Engineer: This site on 2-C-methyl-D-erythritol 2,4-cyclodiphosphate synthase, from Thermodesulfobacteriota, mixes greasy side chains with exposed backbone and polar groups. How does a helical minibinder cover the grease without stranding hydrogen-bonding partners?

Target: MNFKVSIGFDLHKLVPGRKLKLCGIEIPFEKGLLGHSDGDVGLHALIDAMLSASGLPDIGTIFSDKDPQYKDIDSIKLLEKTLELVEKKGFKISQIDLTFICDKPKLSPFYEKMKNLLSEKLKIDPSNIGIKAKTTEGLMESLQIEAIACFCLVVLTK

Starting binder: SSSERREILKAILELLDQFMRQMIRFLVILKELADENPSAKKDPKAKRFKREIDKGLEAAQALQIRIRAAQDRVDSSSSSSSSSSSS

The predicted pose of the binder on its target:
Amino acid sequence: MNFKVSIGFDLHKLVPGRKLKLCGIEIPFEKGLLGHSDGDVGLHALIDAMLSASGLPDIGTIFSDKDPQYKDIDSIKLLEKTLELVEKKGFKISQIDLTFICDKPKLSPFYEKMKNLLSEKLKIDPSNIGIKAKTTEGLMESLQIEAIACFCLVVLTK
Amino acid sequence: SSSERREILKAILELLDQFMRQMIRFLVILKELADENPSAKKDPKAKRFKREIDKGLEAAQALQIRIRAAQDRVDSSSSSSSSSSSS
């Protein structure tokens, strides 16, 4: 069995006036993530990992903001297109694990919804999807940094 | 078998290299964001955290060099477990 492993990463600043979306789920909060797209840092880290593990160019190369078909696209659509590319390479997703660095809000109430949506979109069992969050224990606040980051591990098999 | 152990070692080293790449990227972004907020310069906790970010970057880059050297050693030794061909 041939398998590939990769870790993806993304980080977006929290700003007023935007909705907070993580792994396709809208999270009630007073701020959202700044980005050209919907700023979904979880999906972006996942896409980054999927592309890298498949030996494909990075997200900015494949989904260029200069290509009109990707302008203002929902990150779920980017995930769906990424899955098509991964499958064309002959890979299947075996496992994913997301670790958020997120001081606020608490994400644990939304883990089940996130897993179910990812399971549906990626055609994998929820038991093969890990999601957790860690805080910085006030360290990012000490630097006046308001941001959410995500690391994503992906295992692909052929 | 030695072939299976080598493939596992290669996968572990590749994962570690990718983790170090992403950790370095994360630390660089934190440093840039901290530099955008000059009011944090006077907070002793913030000053300590900025020094820890810098030390972490140096350590991560040094560790990445060691991981890549280990990858090179594993790659160059892969032929030592070579199969013979007959024709």

Analyst: Its first helix lies across the target's strands, from Val5 to Lys13, while its later helices meet the stretch from Leu139 to Gln144. Every structure and outcome here is computed, not measured.

Engineer: What would you expect Ala34Ile, in the first helix, to do to binding?

Analyst: Probably nothing, so the start remains the incumbent. The larger side chain trades the target's Leu143 for Ile145, while binder Leu30 loses the target's Met140.

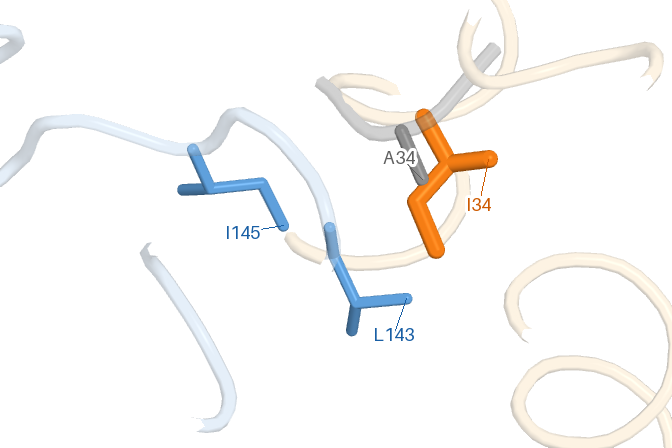
Ala34Ile near target Leu143 and Ile145, with the old side chain gray, the new one orange and target residues blue. Only one of the repeated predictions is pictured each time, with dashes for its possible hydrogen bonds; a bond that most other predictions lack is treated as absent in the text.

Engineer: Would Gln18Phe, earlier in that helix, lose grip?

Analyst: Yes, its predicted grip loosens sharply. Glutamine hydrogen-bonds to the target's Ser6 and the backbone of Val5 and Ile7. Phenylalanine cannot, and rests against the target's Ser52 instead, probably leaving that strand short of partners.

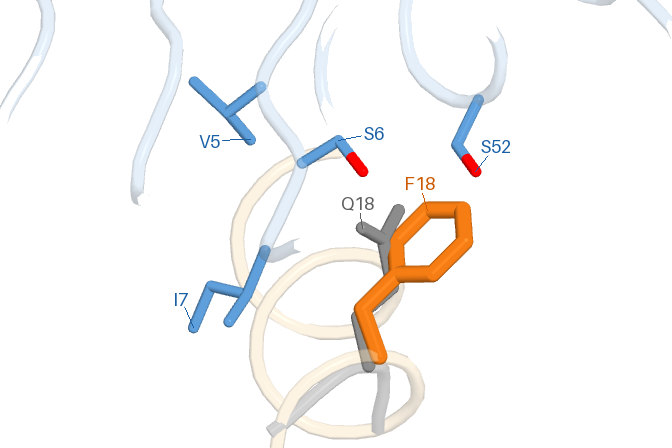
Gln18Phe with target Val5, Ser6, Ile7 and Ser52.

Engineer: Would Phe49Lys, in the third helix, bind better or worse than the incumbent?

Analyst: Better, by prediction, and it becomes the incumbent. Both side chains touch the target's Leu139 and Leu143, and binder Glu36 actually loses its salt bridge to target Lys13. The contacts don't explain the gain, though lysine can pack with its stem while keeping its charge in water.

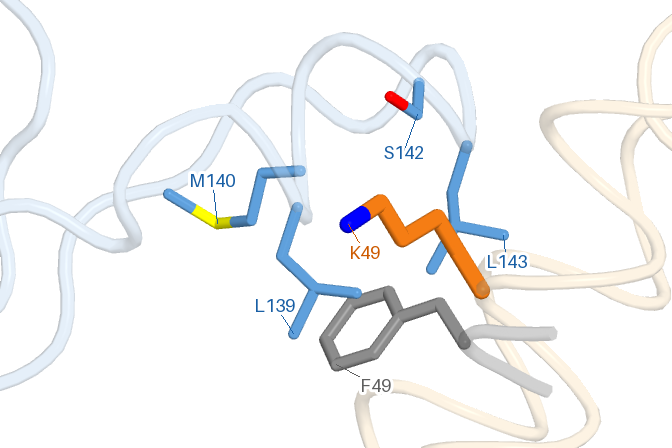
Phe49Lys with target Leu139, Met140, Ser142 and Leu143.

Engineer: Does it bind better with Leu33Met?

Analyst: No, it is modelled about the same, so leucine stays. The flexible methionine covers the target's Lys13 and Ile145 just as leucine does.

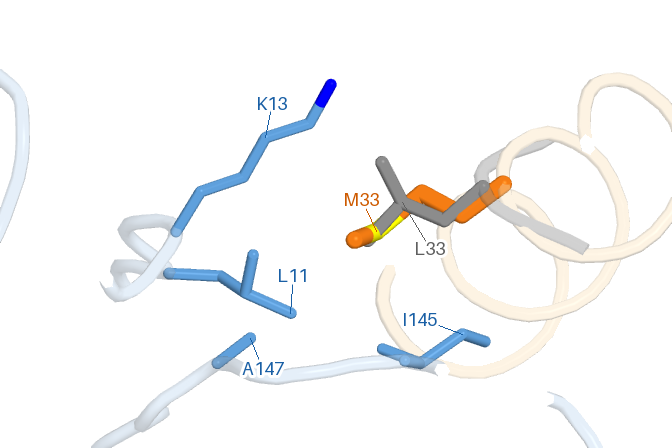
Leu33Met with target Leu11, Lys13, Ile145 and Ala147.

Engineer: What should Ala34Ile do now, alongside Lys49?

Analyst: Probably weaken binding a great deal. Isoleucine keeps alanine's contact with target Leu143, and the Glu36 salt bridge returns, but binder Phe26 and Leu30 lose the target's Ala149 and Met140. Bulk may pry the helix away, yet those losses also occur in the earlier, neutral design, so the difference remains unexplained.

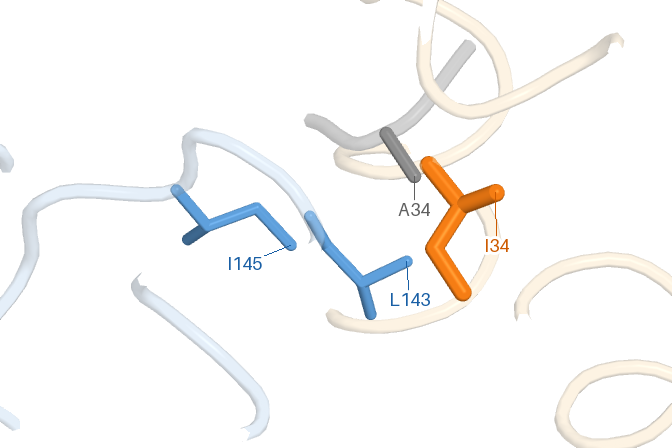
Ala34Ile with target Leu143 and Ile145.

Engineer: Would Ser39Lys, in the second helix, loosen the grip?

Analyst: No, the computed grip holds steady, and serine stays. Either side chain only grazes the target's Gln144, so the added charge has little to engage.

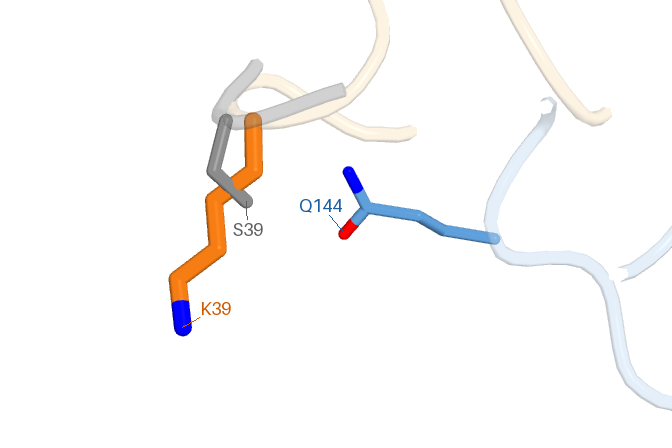
Ser39Lys beside target Gln144.

Engineer: Is Phe19Leu, in the first helix, better or worse?

Analyst: Neither, in the prediction, so the incumbent stands. Leucine takes over the ring's contact with target Ile7, which suggests a smaller hydrophobe suffices.

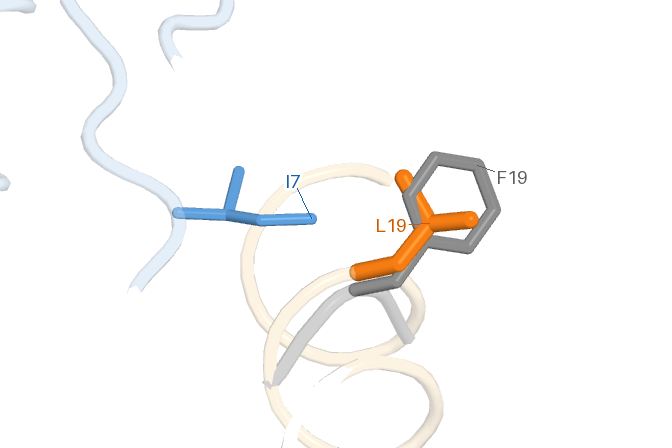
Phe19Leu beside target Ile7.

Engineer: Does Leu30Ile + Leu33Ile + Ala34Leu + Lys45His improve binding?

Analyst: No, it is predicted to be far worse, and no reliable bound arrangement emerges. The original residues meet the target's Met140, Lys13, Ile145, Leu143 and Ser142. Extra branching and bulk might spoil that fit, but no single mutation can be blamed.

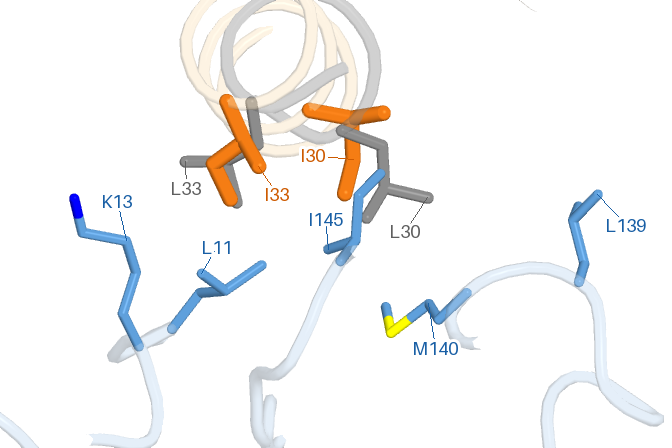
Leu33Ile and Leu30Ile with target Leu11, Lys13, Leu139, Met140 and Ile145.

Engineer: What do you expect from Ser39Gln?

Analyst: Probably no change in binding, so it is not kept. Like serine and lysine, glutamine hardly reaches the target's Gln144.

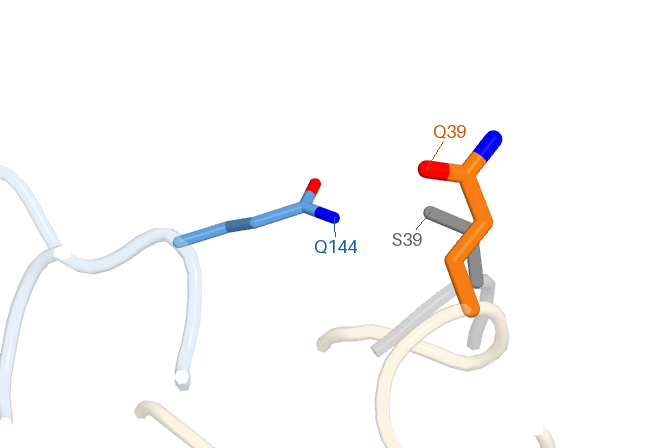
Ser39Gln beside target Gln144.

Engineer: Would Leu15Glu, early in the first helix, lose grip?

Analyst: Yes, a large loss is predicted. Leucine sits on the target's Val5 and Ile7; glutamate keeps Val5 but swaps Ile7 for Leu153. A carboxylate among hydrocarbons likely gives up water with no compensating partner.

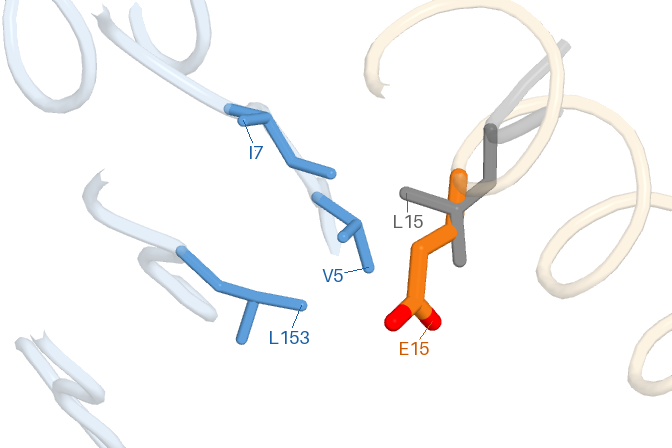
Leu15Glu with target Val5, Ile7 and Leu153.

Engineer: How does Ile53Phe, in the third helix, compare with the incumbent?

Analyst: Its predicted binding is worse. Isoleucine only brushes the target's Leu139 and Leu143. The ring settles on Leu139, but binder Lys49 loses that contact, and distant Leu15 loses target Val5. Despite some new packing elsewhere, the bulk may shift the binder unfavorably.

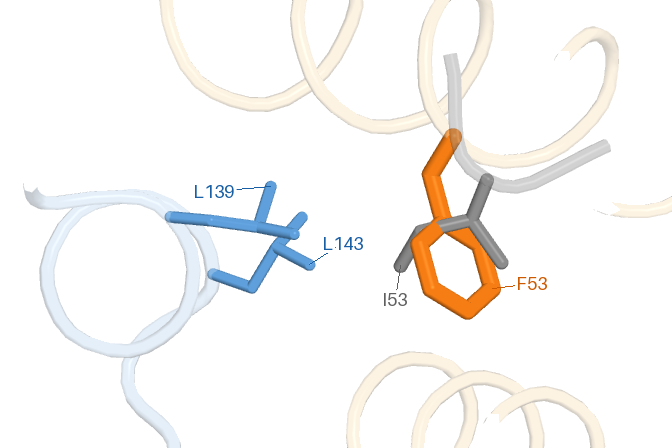
Ile53Phe with target Leu139 and Leu143.

Engineer: Is binding better with Lys49Leu?

Analyst: No, it is modelled as worse. Leucine touches the same target Leu139 and Leu143, while binder Phe26 loses target Ile101. With both leucine and phenylalanine trailing lysine, I infer that this position prefers a flexible chain with a polar tip.

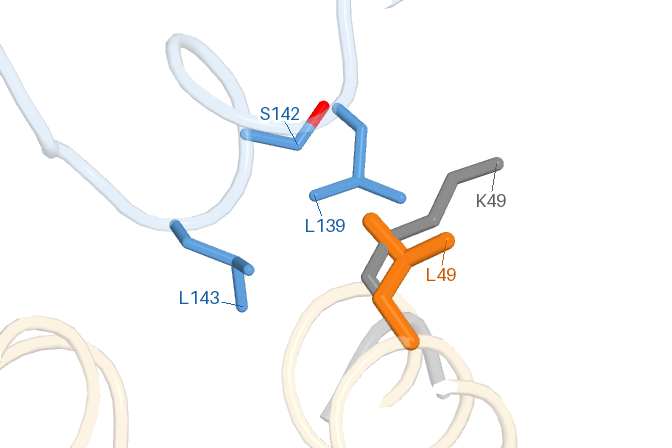
Lys49Leu with target Leu139, Ser142 and Leu143.

Engineer: What would Gln22His, midway along the first helix, do?

Analyst: Probably nothing to affinity, so glutamine stays. Histidine preserves the hydrogen bond to the target's Ile7 backbone and the packing on Ile7, Phe9 and Phe151. It adds target Gly8, but binder Phe26 loses Phe151, perhaps an even trade.

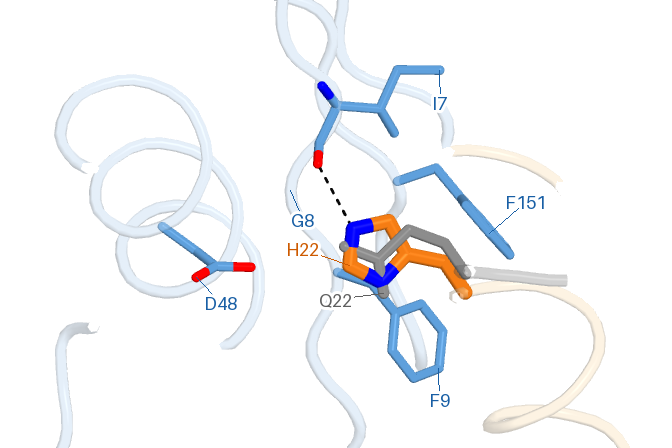
Gln22His with target Ile7, Gly8, Phe9, Asp48 and Phe151.

Engineer: Would Ala34Ser loosen the grip?

Analyst: No, the predicted grip tightens, and this is the new incumbent. Serine keeps alanine's packing on target Leu143, hydrogen-bonds to its backbone and reaches Ile145. Binder Leu30 also gains those target residues. The hydroxyl seems to satisfy the backbone without isoleucine's bulk.

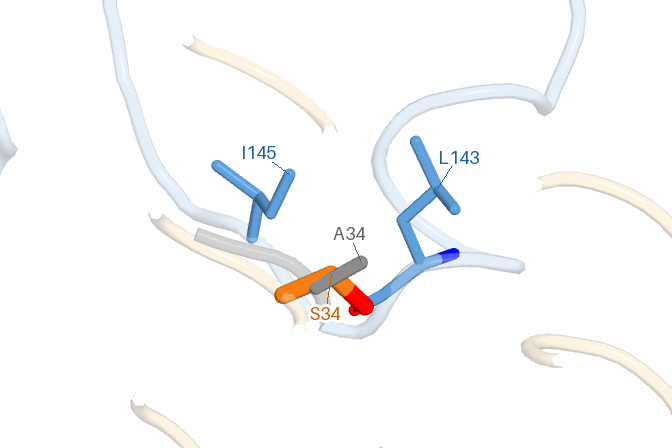
Ala34Ser with target Leu143 and Ile145.

Engineer: With Ser34 in place, is Gln22His better or worse?

Analyst: Neither, according to the prediction, and it is set aside. The backbone bond to target Ile7 again survives, and Gly8 is gained as binder Phe26 lets go of Phe151.

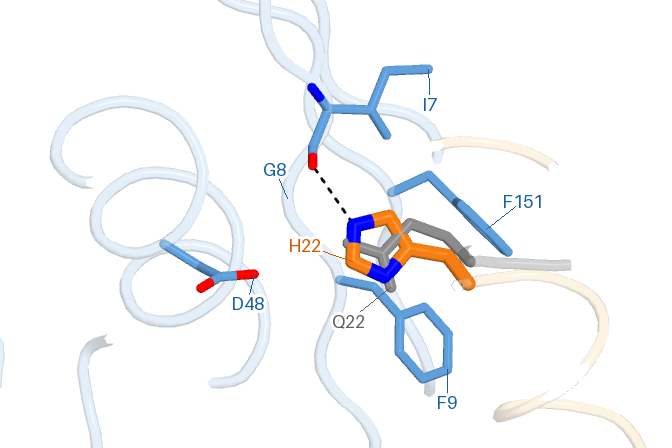
Gln22His with target Ile7, Gly8, Phe9, Asp48 and Phe151.

Engineer: Does Ala11Ile + Leu15Val + Gln22His + Ile29Leu, all in the first helix, bind better?

Analyst: Yes, it is predicted to, and the whole set is carried forward. Ile11 extends from the target's Phe3 to Val5. Val15 keeps target Val5 and Ile7 but drops Leu153, His22 adds Gly8, and Leu29 adds Phe9 to Leu11. Binder Glu36 regains its salt bridge too. Fuller coverage of the strands may explain it, but no mutation earns individual credit, and His22 alone is neutral.

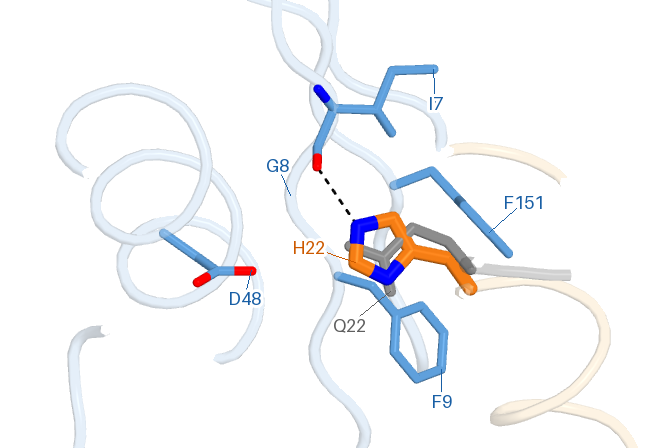
Gln22His with target Ile7, Gly8, Phe9, Asp48 and Phe151.

Engineer: What do you expect of Leu33Met on this incumbent?

Analyst: Probably unchanged binding, so leucine remains. Methionine adds the target's Leu11 and Ala147 to Lys13 and Ile145, but binder Gln18 loses its bond to target Ser6, and Phe26 and Leu29 shed some packing. These may cancel out.

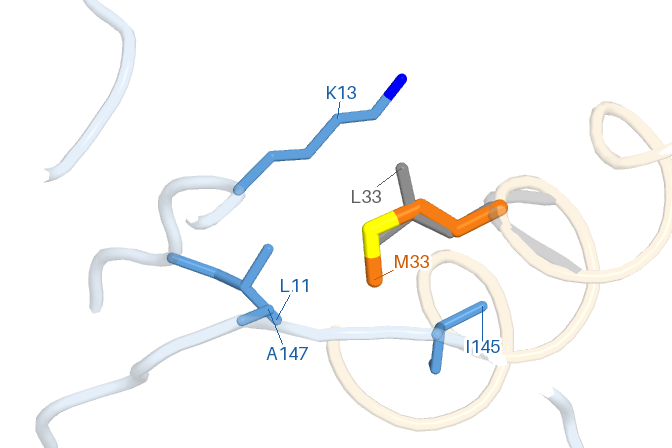
Leu33Met with target Leu11, Lys13, Ile145 and Ala147.

Engineer: Would Phe19Leu lose grip here?

Analyst: No, the modelled grip is about the same, and phenylalanine stays. Leucine keeps target Ile7 and gives up Phe151, which binder Met23 and Phe26 now cover, plausibly compensating.

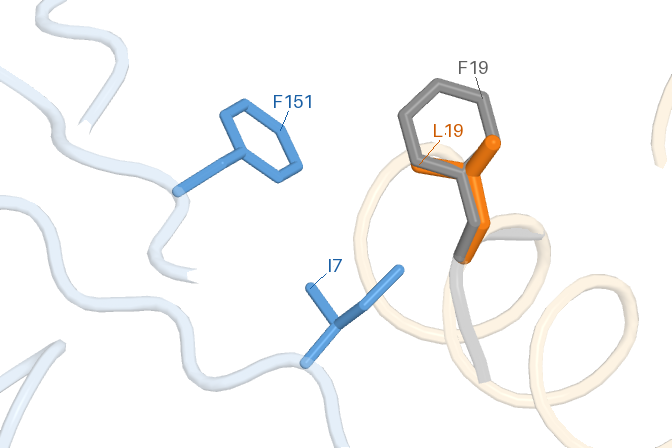
Phe19Leu with target Ile7 and Phe151.

Engineer: Which design is best overall?

Analyst: The one carrying Ala11Ile + Leu15Val + Gln22His + Ile29Leu + Ala34Ser + Phe49Lys. It is predicted to bind far better than the start, with a confidently modelled interface.

Final binder: SSSERREILKIILEVLDQFMRHMIRFLVLLKELSDENPSAKKDPKAKRKKREIDKGLEAAQALQIRIRAAQDRVDSSSSSSSSSSSS

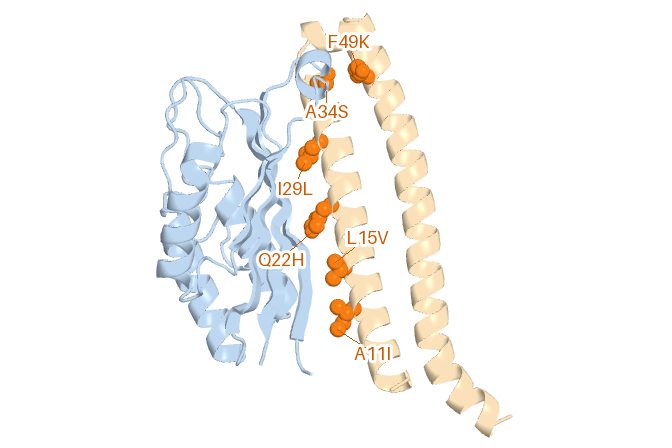
The final complex, with the target pale blue, the binder pale orange and side chains that differ from the start as orange spheres.

Engineer: So what does this target want from a binder?

Analyst: The predictions favor a hydrophobic first-helix face, with polar groups where the target offers backbone. Binder positions 11, 15, 19, 26 and 29 cover the target's strands from Phe3 to Leu11, while 30 and 33 cover Met140, Leu143 and Ile145. Phenylalanine or leucine serves at 19, and leucine or methionine at 33.

They favor hydrogen bonds to the target's Ile7 backbone from Gln18 and from glutamine or histidine at 22, and to its Leu143 backbone from a small serine at 34. Lysine beats the hydrophobes tried at 49, while 39 appears indifferent among polar residues. They disfavor an acid at 15, phenylalanine at 18 or 53, and bulk at 34, which is neutral at best.